# Side-chain substitutions in a minibinder against a MarR family regulator

The target is a bacterial MarR family EPS-associated transcriptional regulator: MSPTQREFVKYKVLKAIEHNPNASQRELAKNLGVSLGSVNYCVKALVEKGFIKVENFIKSDNKKSYSYFITPRGVVEKGEITAQFLKTKMAEYDLLKAEISALKAEVADQTSAQD

The starting design is a 64-residue minibinder: PPPNSPAGLKRRRDRALGTLVRYSLRGNPEAKRVVDEMDAADHRRLTPEQVDYFVSLAEAIALQ

The site centres on a helical stretch of the target, where Pro72, Val75, Val76 and Gly79 offer a largely nonpolar surface flanked by Arg73 and Glu80. Nearby lie the target's Thr71, in a loop, and Glu55 and Phe69, in strands.

The binder meets this surface with Leu17, Val21 and Leu25 from its first helix, Val35, Asp36, Met38 and Asp39 from its second, and His43, Arg44 and Arg45 from a loop. All structures and binding effects described here are computed predictions, not experimental measurements. Each variant is built on and compared with the reference, the best design up to that point.

## H43Y

Against the starting design, the H43Y variant is predicted to win on affinity by a wide margin. In the binder's loop, His43 rests against the target's Pro72, and tyrosine keeps that same partner. Aromatic faces pair well with proline rings, so the larger tyrosine ring may simply cover Pro72 better. H43Y is carried forward in the new reference.

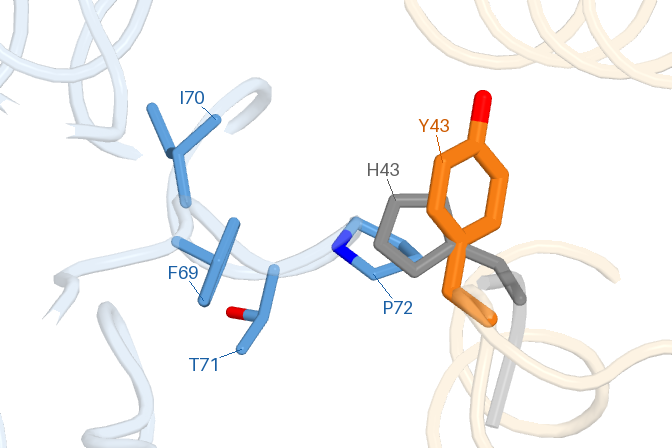
H43Y, with the old side chain in gray, the new one in orange, and target residues Phe69, Ile70, Thr71 and Pro72 in blue. Each close-up shows one of several predicted models, with close polar atoms joined by dashes; a bond that most other predictions lack is treated as absent in the text.

## L17E/D39L/Y43F

With L17E/D39L/Y43F, predicted binding comes out far weaker than for the reference. The binder's Leu17, Asp39 and Tyr43 all touch the target's Pro72, and in this reference Asp39 also lies against target Arg73 and hydrogen-bonds to its backbone.

The variant cannot be placed reliably on the target, so its contacts are unknown. Glutamate brings charge to a nonpolar contact, leucine cannot make aspartate's hydrogen bond, and phenylalanine lacks tyrosine's hydroxyl. Any of these could contribute, and none is kept.

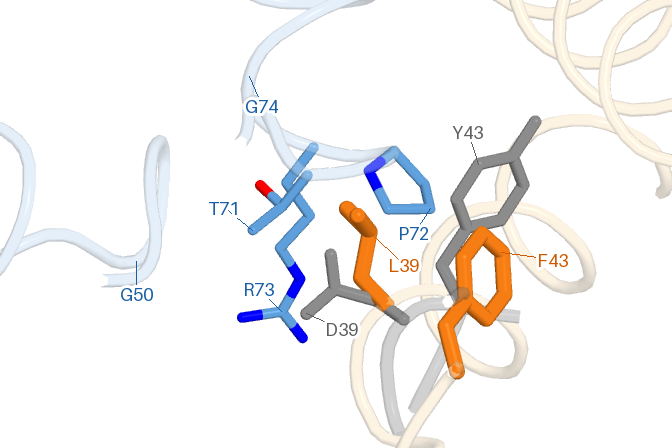
D39L and Y43F, laid onto the reference pose beside target residues Thr71, Pro72 and Arg73.

## L25P/D39N/D42N

Introducing L25P/D39N/D42N is expected to lower binding to the target. Binder Leu25 covers the target's Gly79 and Glu80, whereas proline touches Val76 instead and may strain the first helix. Binder Asn39 keeps the hydrogen bond to the target's Arg73 backbone and adds one to Thr71, but leaves Pro72. In the binder's loop, Asp42 only grazes target Lys53, and asparagine finds no lasting partner.

Elsewhere, binder Leu17 gains contact with target Val75, while binder Arg45 loses its salt bridge to target Glu55. The cost cannot be assigned to one substitution, and the reference stands.

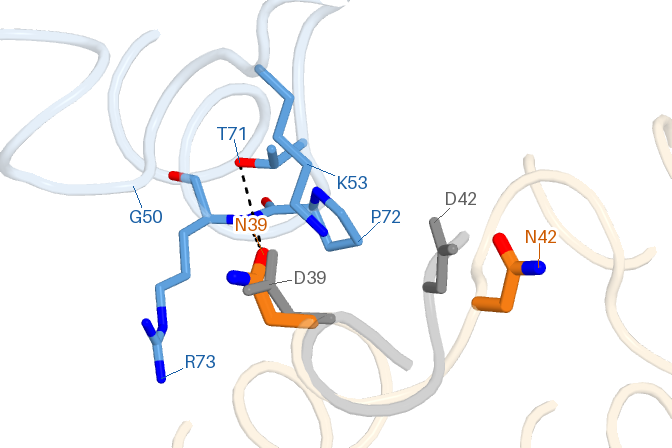
D39N and D42N near target residues Lys53, Thr71, Pro72 and Arg73.

## G18Y

Against the reference, the G18Y variant loses heavily on predicted affinity. Gly18, in the binder's first helix, has no stable contact with the target, and the tyrosine variant yields no dependable model of the complex. The contacts therefore leave this result unexplained, and the reference keeps its glycine.

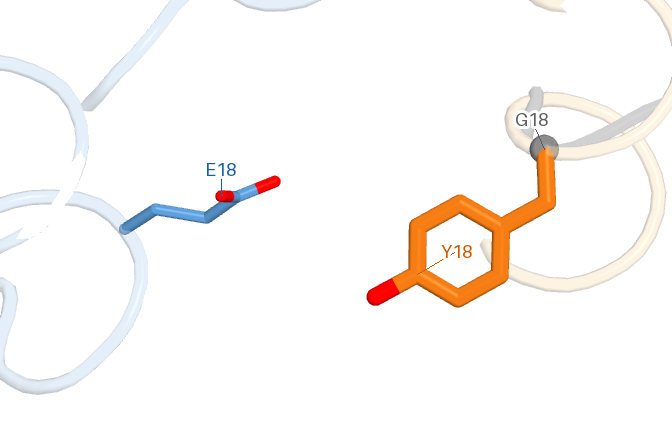
G18Y, superimposed on the reference pose near the target's Glu18.

## V21F

With V21F, computed binding is much weaker than for the reference. Val21, in the binder's first helix, nestles against the target's Val75 and Val76, while the variant has no clear bound position. Phenylalanine is also hydrophobic, so size is the likely problem: its ring may not fit between closely packed helices. Val21 stays.

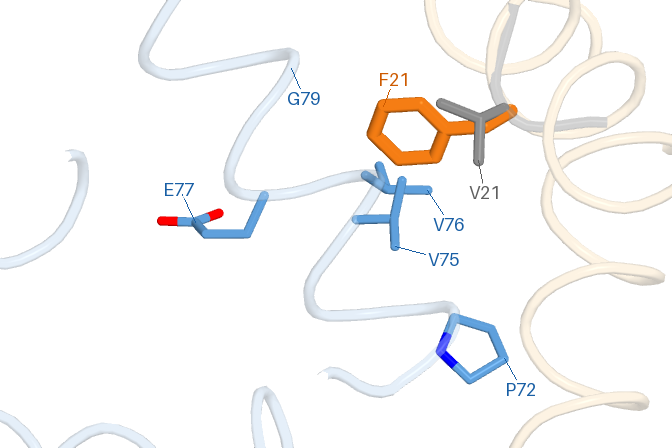
V21F, laid onto the reference pose by target residues Pro72, Val75, Val76 and Gly79.

## D39E

Introducing D39E is predicted to lower binding sharply. From the binder's second helix, Asp39 fits against the target's Pro72 and Arg73 and bonds to the Arg73 backbone. With glutamate, the bound arrangement becomes uncertain. The charge is unchanged, which suggests that the extra methylene group pushes the carboxylate beyond its useful position. Asp39 is retained.

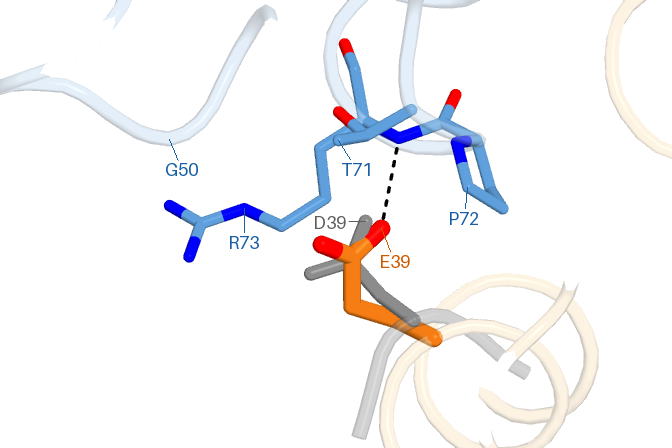
D39E with target residues Gly50, Thr71, Pro72 and Arg73.

## Y43T

Against the reference, the Y43T variant falls far behind on modelled affinity. Binder Tyr43 leans on the target's Pro72, but no trustworthy complex emerges with threonine. A short, branched side chain probably cannot cover the proline as a ring does, a reading that also fits tyrosine's advantage over the smaller histidine. Tyr43 remains.

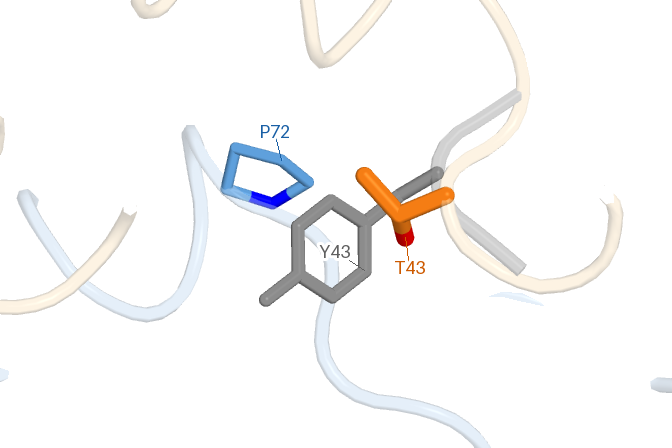
Y43T beside the target's Pro72.

## D42W

With D42W, predicted binding comes out far below that of the reference. Binder Asp42 only brushes the target's Lys53, and the variant's placement is unresolved, so the contacts do not account for so large a loss. The loop may tolerate a bulky indole poorly. The substitution is dropped.

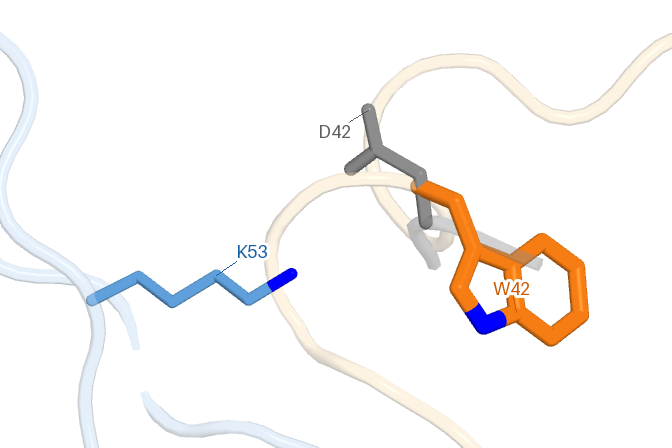
D42W, overlaid on the reference pose next to the target's Lys53.

## V35T

Introducing V35T is expected to weaken binding. Val35, in the binder's second helix, touches the target's Pro72, Arg73 and Val76, whereas threonine keeps only Pro72. The two side chains have similar shapes, but threonine trades a methyl for a hydroxyl, which plausibly suits this nonpolar surface less well. The reference is unchanged.

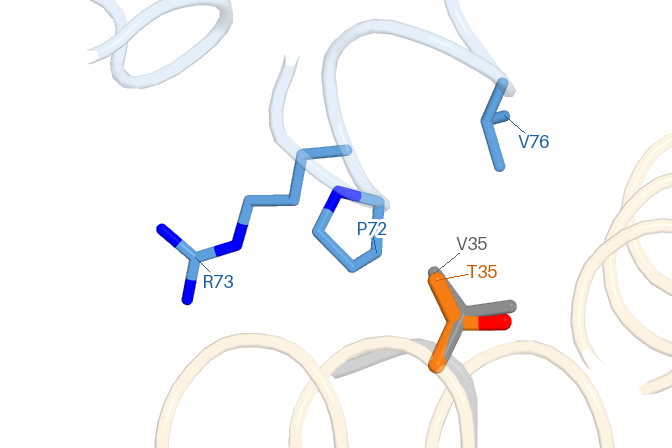
V35T facing target residues Pro72, Arg73 and Val76.

## V35L

Against the reference, the V35L variant is computed to lose a great deal of affinity. Valine's fit against the target's Pro72, Arg73 and Val76 gives way to a poorly defined complex. Threonine roughly preserves shape and leucine preserves hydrophobicity, yet both fall short, so this position appears to need both properties. The binder keeps Val35.

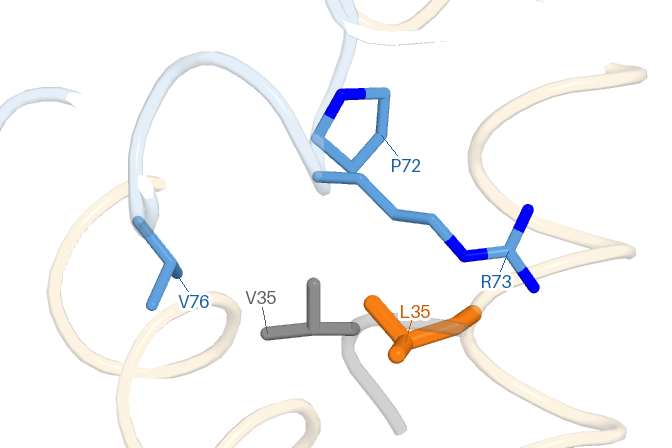
V35L with target residues Pro72, Arg73 and Val76.

## S24Y

With S24Y, predicted binding comes out stronger than for the reference. Ser24, in the binder's first helix, scarcely reaches the target's Val76, while tyrosine settles against it. Binder Leu17 also gains contact with target Val75, although binder Val35 loses touch with Val76. The ring probably buries nonpolar surface that serine leaves open. S24Y joins H43Y in the reference.

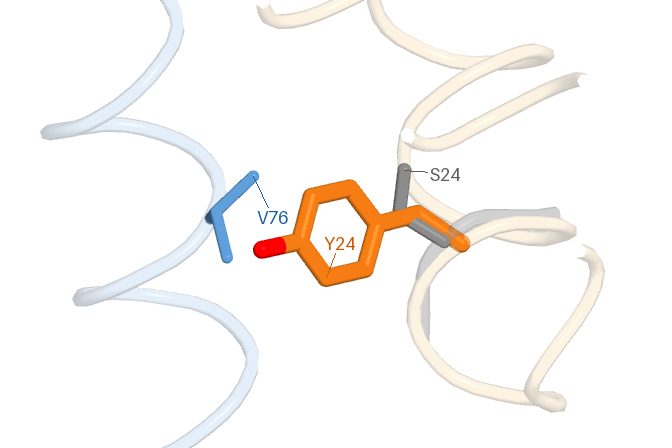
S24Y next to the target's Val76.

## G18Y/K32R/D42G

Introducing G18Y/K32R/D42G is predicted to raise binding to the target. None of the replaced residues has a lasting target contact in the reference. Now binder Tyr18 lies against the target's Glu18 and Val75 and hydrogen-bonds to that glutamate. Arg32, in the binder's second helix, reaches target Val76, while binder Gly42 remains without a partner.

Binder Tyr24 also gains packing and a hydrogen bond with target Glu80, and binder Val35 recovers target Val76, though binder Asp39 loses its bond to the target's Arg73 backbone.

G18Y alone carries a large predicted penalty, so its effect seems to depend on its companions. They may let the binder settle in a way that accommodates the ring, but their roles cannot be separated. All three substitutions enter the reference.

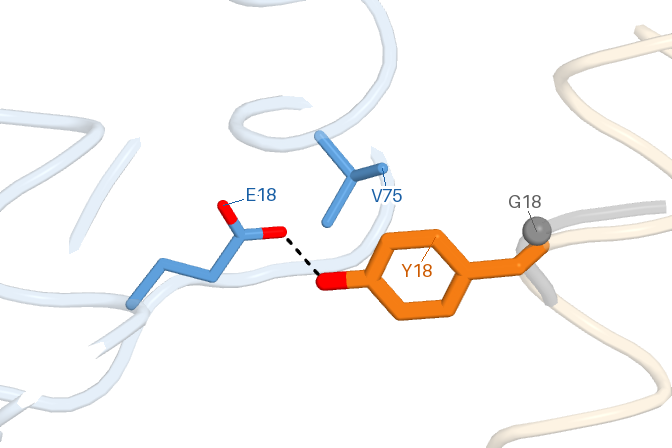
G18Y with the target's Glu18 and Val75.

## R44F

Against the reference, the R44F variant roughly ties on predicted affinity. In the binder's loop, Arg44 forms a salt bridge with the target's Glu55 and lies along Phe69. Phenylalanine gives up that bridge and touches the target's Lys53, Phe69 and Thr71. Binder Arg45 also loses its bridge to Glu55, and binder Val35 parts from target Val76. Broader packing may offset these losses, but with no clear gain the reference keeps Arg44.

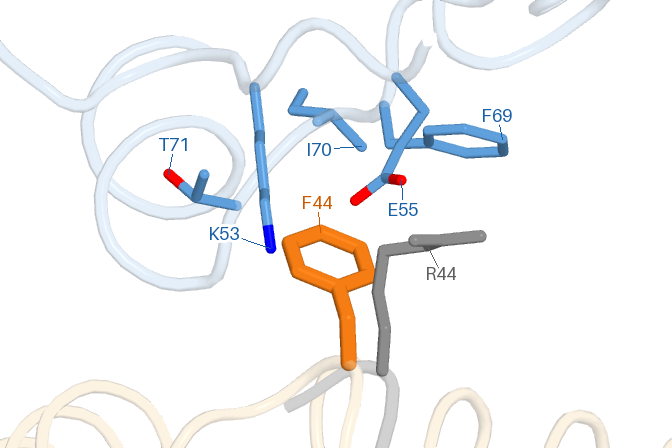
R44F among target residues Lys53, Glu55, Phe69 and Thr71.

## L25Y/R32S/R45K

With L25Y/R32S/R45K, modelled binding comes out much weaker than for the reference. Binder Tyr25 keeps leucine's contacts with the target's Gly79 and Glu80, adds Val76, and hydrogen-bonds to the backbone of Val76 and Glu80. A salt bridge also forms between binder Asp36 and target Arg73.

However, binder Ser32 loses arginine's contact with target Val76, and binder Lys45 fails to keep the bridge to target Glu55. The binder's Tyr18, Tyr24 and Val35 also lose packing against the target's Glu18, Glu80 and Val76, respectively. These scattered losses apparently outweigh the gains, and the variant is set aside.

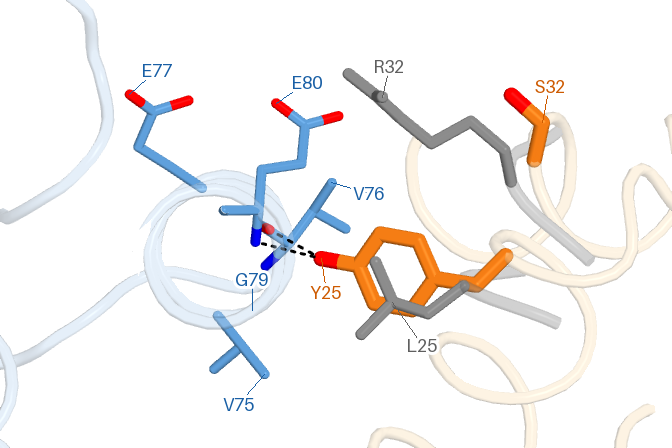
L25Y and R32S along target residues Val75, Val76, Gly79 and Glu80.

## L17F/Y18F/Y24E

Introducing L17F/Y18F/Y24E is expected to reduce binding greatly. In the binder's first helix, Leu17 touches target Pro72, while Tyr18 and Tyr24 combine packing with hydrogen bonds to the target's Glu18 and Glu80.

The variant gives no reliable structure to inspect. Binder Phe17 may crowd the proline, Phe18 lacks the bonding hydroxyl, and Glu24 could repel the target's Glu80. These possibilities cannot be told apart, and the reference holds.

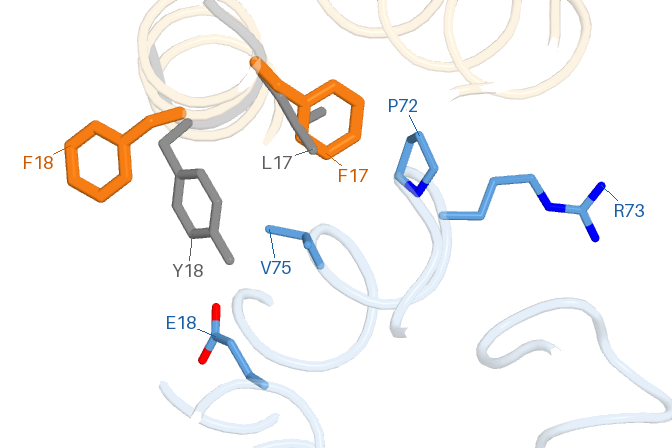
Y18F and L17F, laid onto the reference pose near target residues Glu18, Pro72, Arg73 and Val75.

## Y18A/V35L/R44K

Against the reference, the Y18A/V35L/R44K variant loses by a wide margin on predicted affinity. How it would sit on the target is unclear. Alanine removes the side chain that meets the target's Glu18 and Val75, and lysine may not reproduce arginine's reach to target Glu55 and Phe69. V35L, facing target Pro72 and Val76, is costly alone in an earlier reference and could be enough to explain the result. None is carried forward.

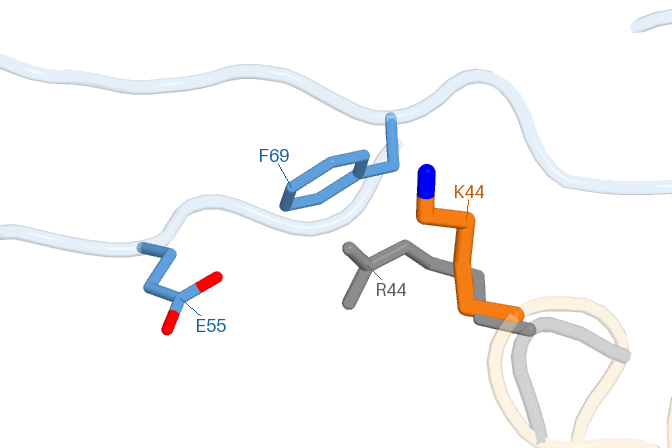
R44K beside target residues Glu55 and Phe69.

## The final design: G18Y/S24Y/K32R/D42G/H43Y

The best design overall, predicted to bind far more strongly than the start, is: PPPNSPAGLKRRRDRALYTLVRYYLRGNPEARRVVDEMDAAGYRRLTPEQVDYFVSLAEAIALQ

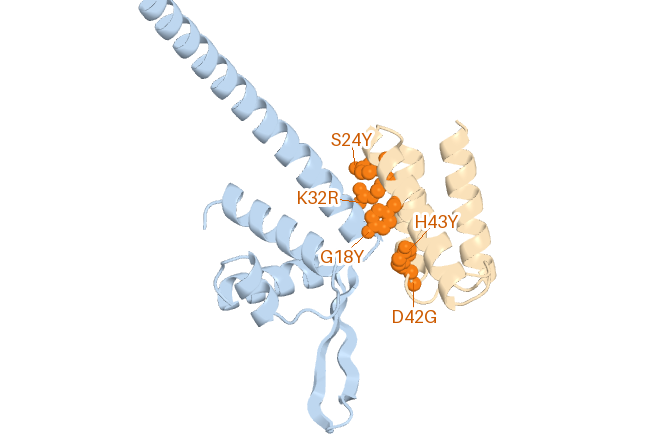
The whole final complex, with the target in pale blue, the binder in pale orange, and side chains that differ from the start as orange spheres.

## What the predictions favor for this target

The predictions favor a close-fitting nonpolar core over the target's Pro72, Val75 and Val76, supplied by the binder's Leu17, Val21 and Val35. Binder Leu25 extends it toward target Gly79. Next to the target's Pro72, they prefer a short aspartate at binder position 39 and tyrosine at 43, the substitution with the clearest individual benefit.

Around that core, they favor longer side chains that combine packing with polar bonds. Binder Tyr24 covers target Val76 and bonds to Glu80. Binder Tyr18 covers target Val75 and bonds to Glu18, but is supported only in the company of K32R and D42G. The binder's Arg44 and Arg45 pair with target Glu55, although phenylalanine serves about equally at 44.

The changes to avoid in the binder are extra bulk at 21 or 35, a polar group at 35, a longer acid at 39, tryptophan at 42 and loss of the ring at 43. Where the binder already fits closely around the target's Pro72, even a conservative substitution can carry a large predicted cost.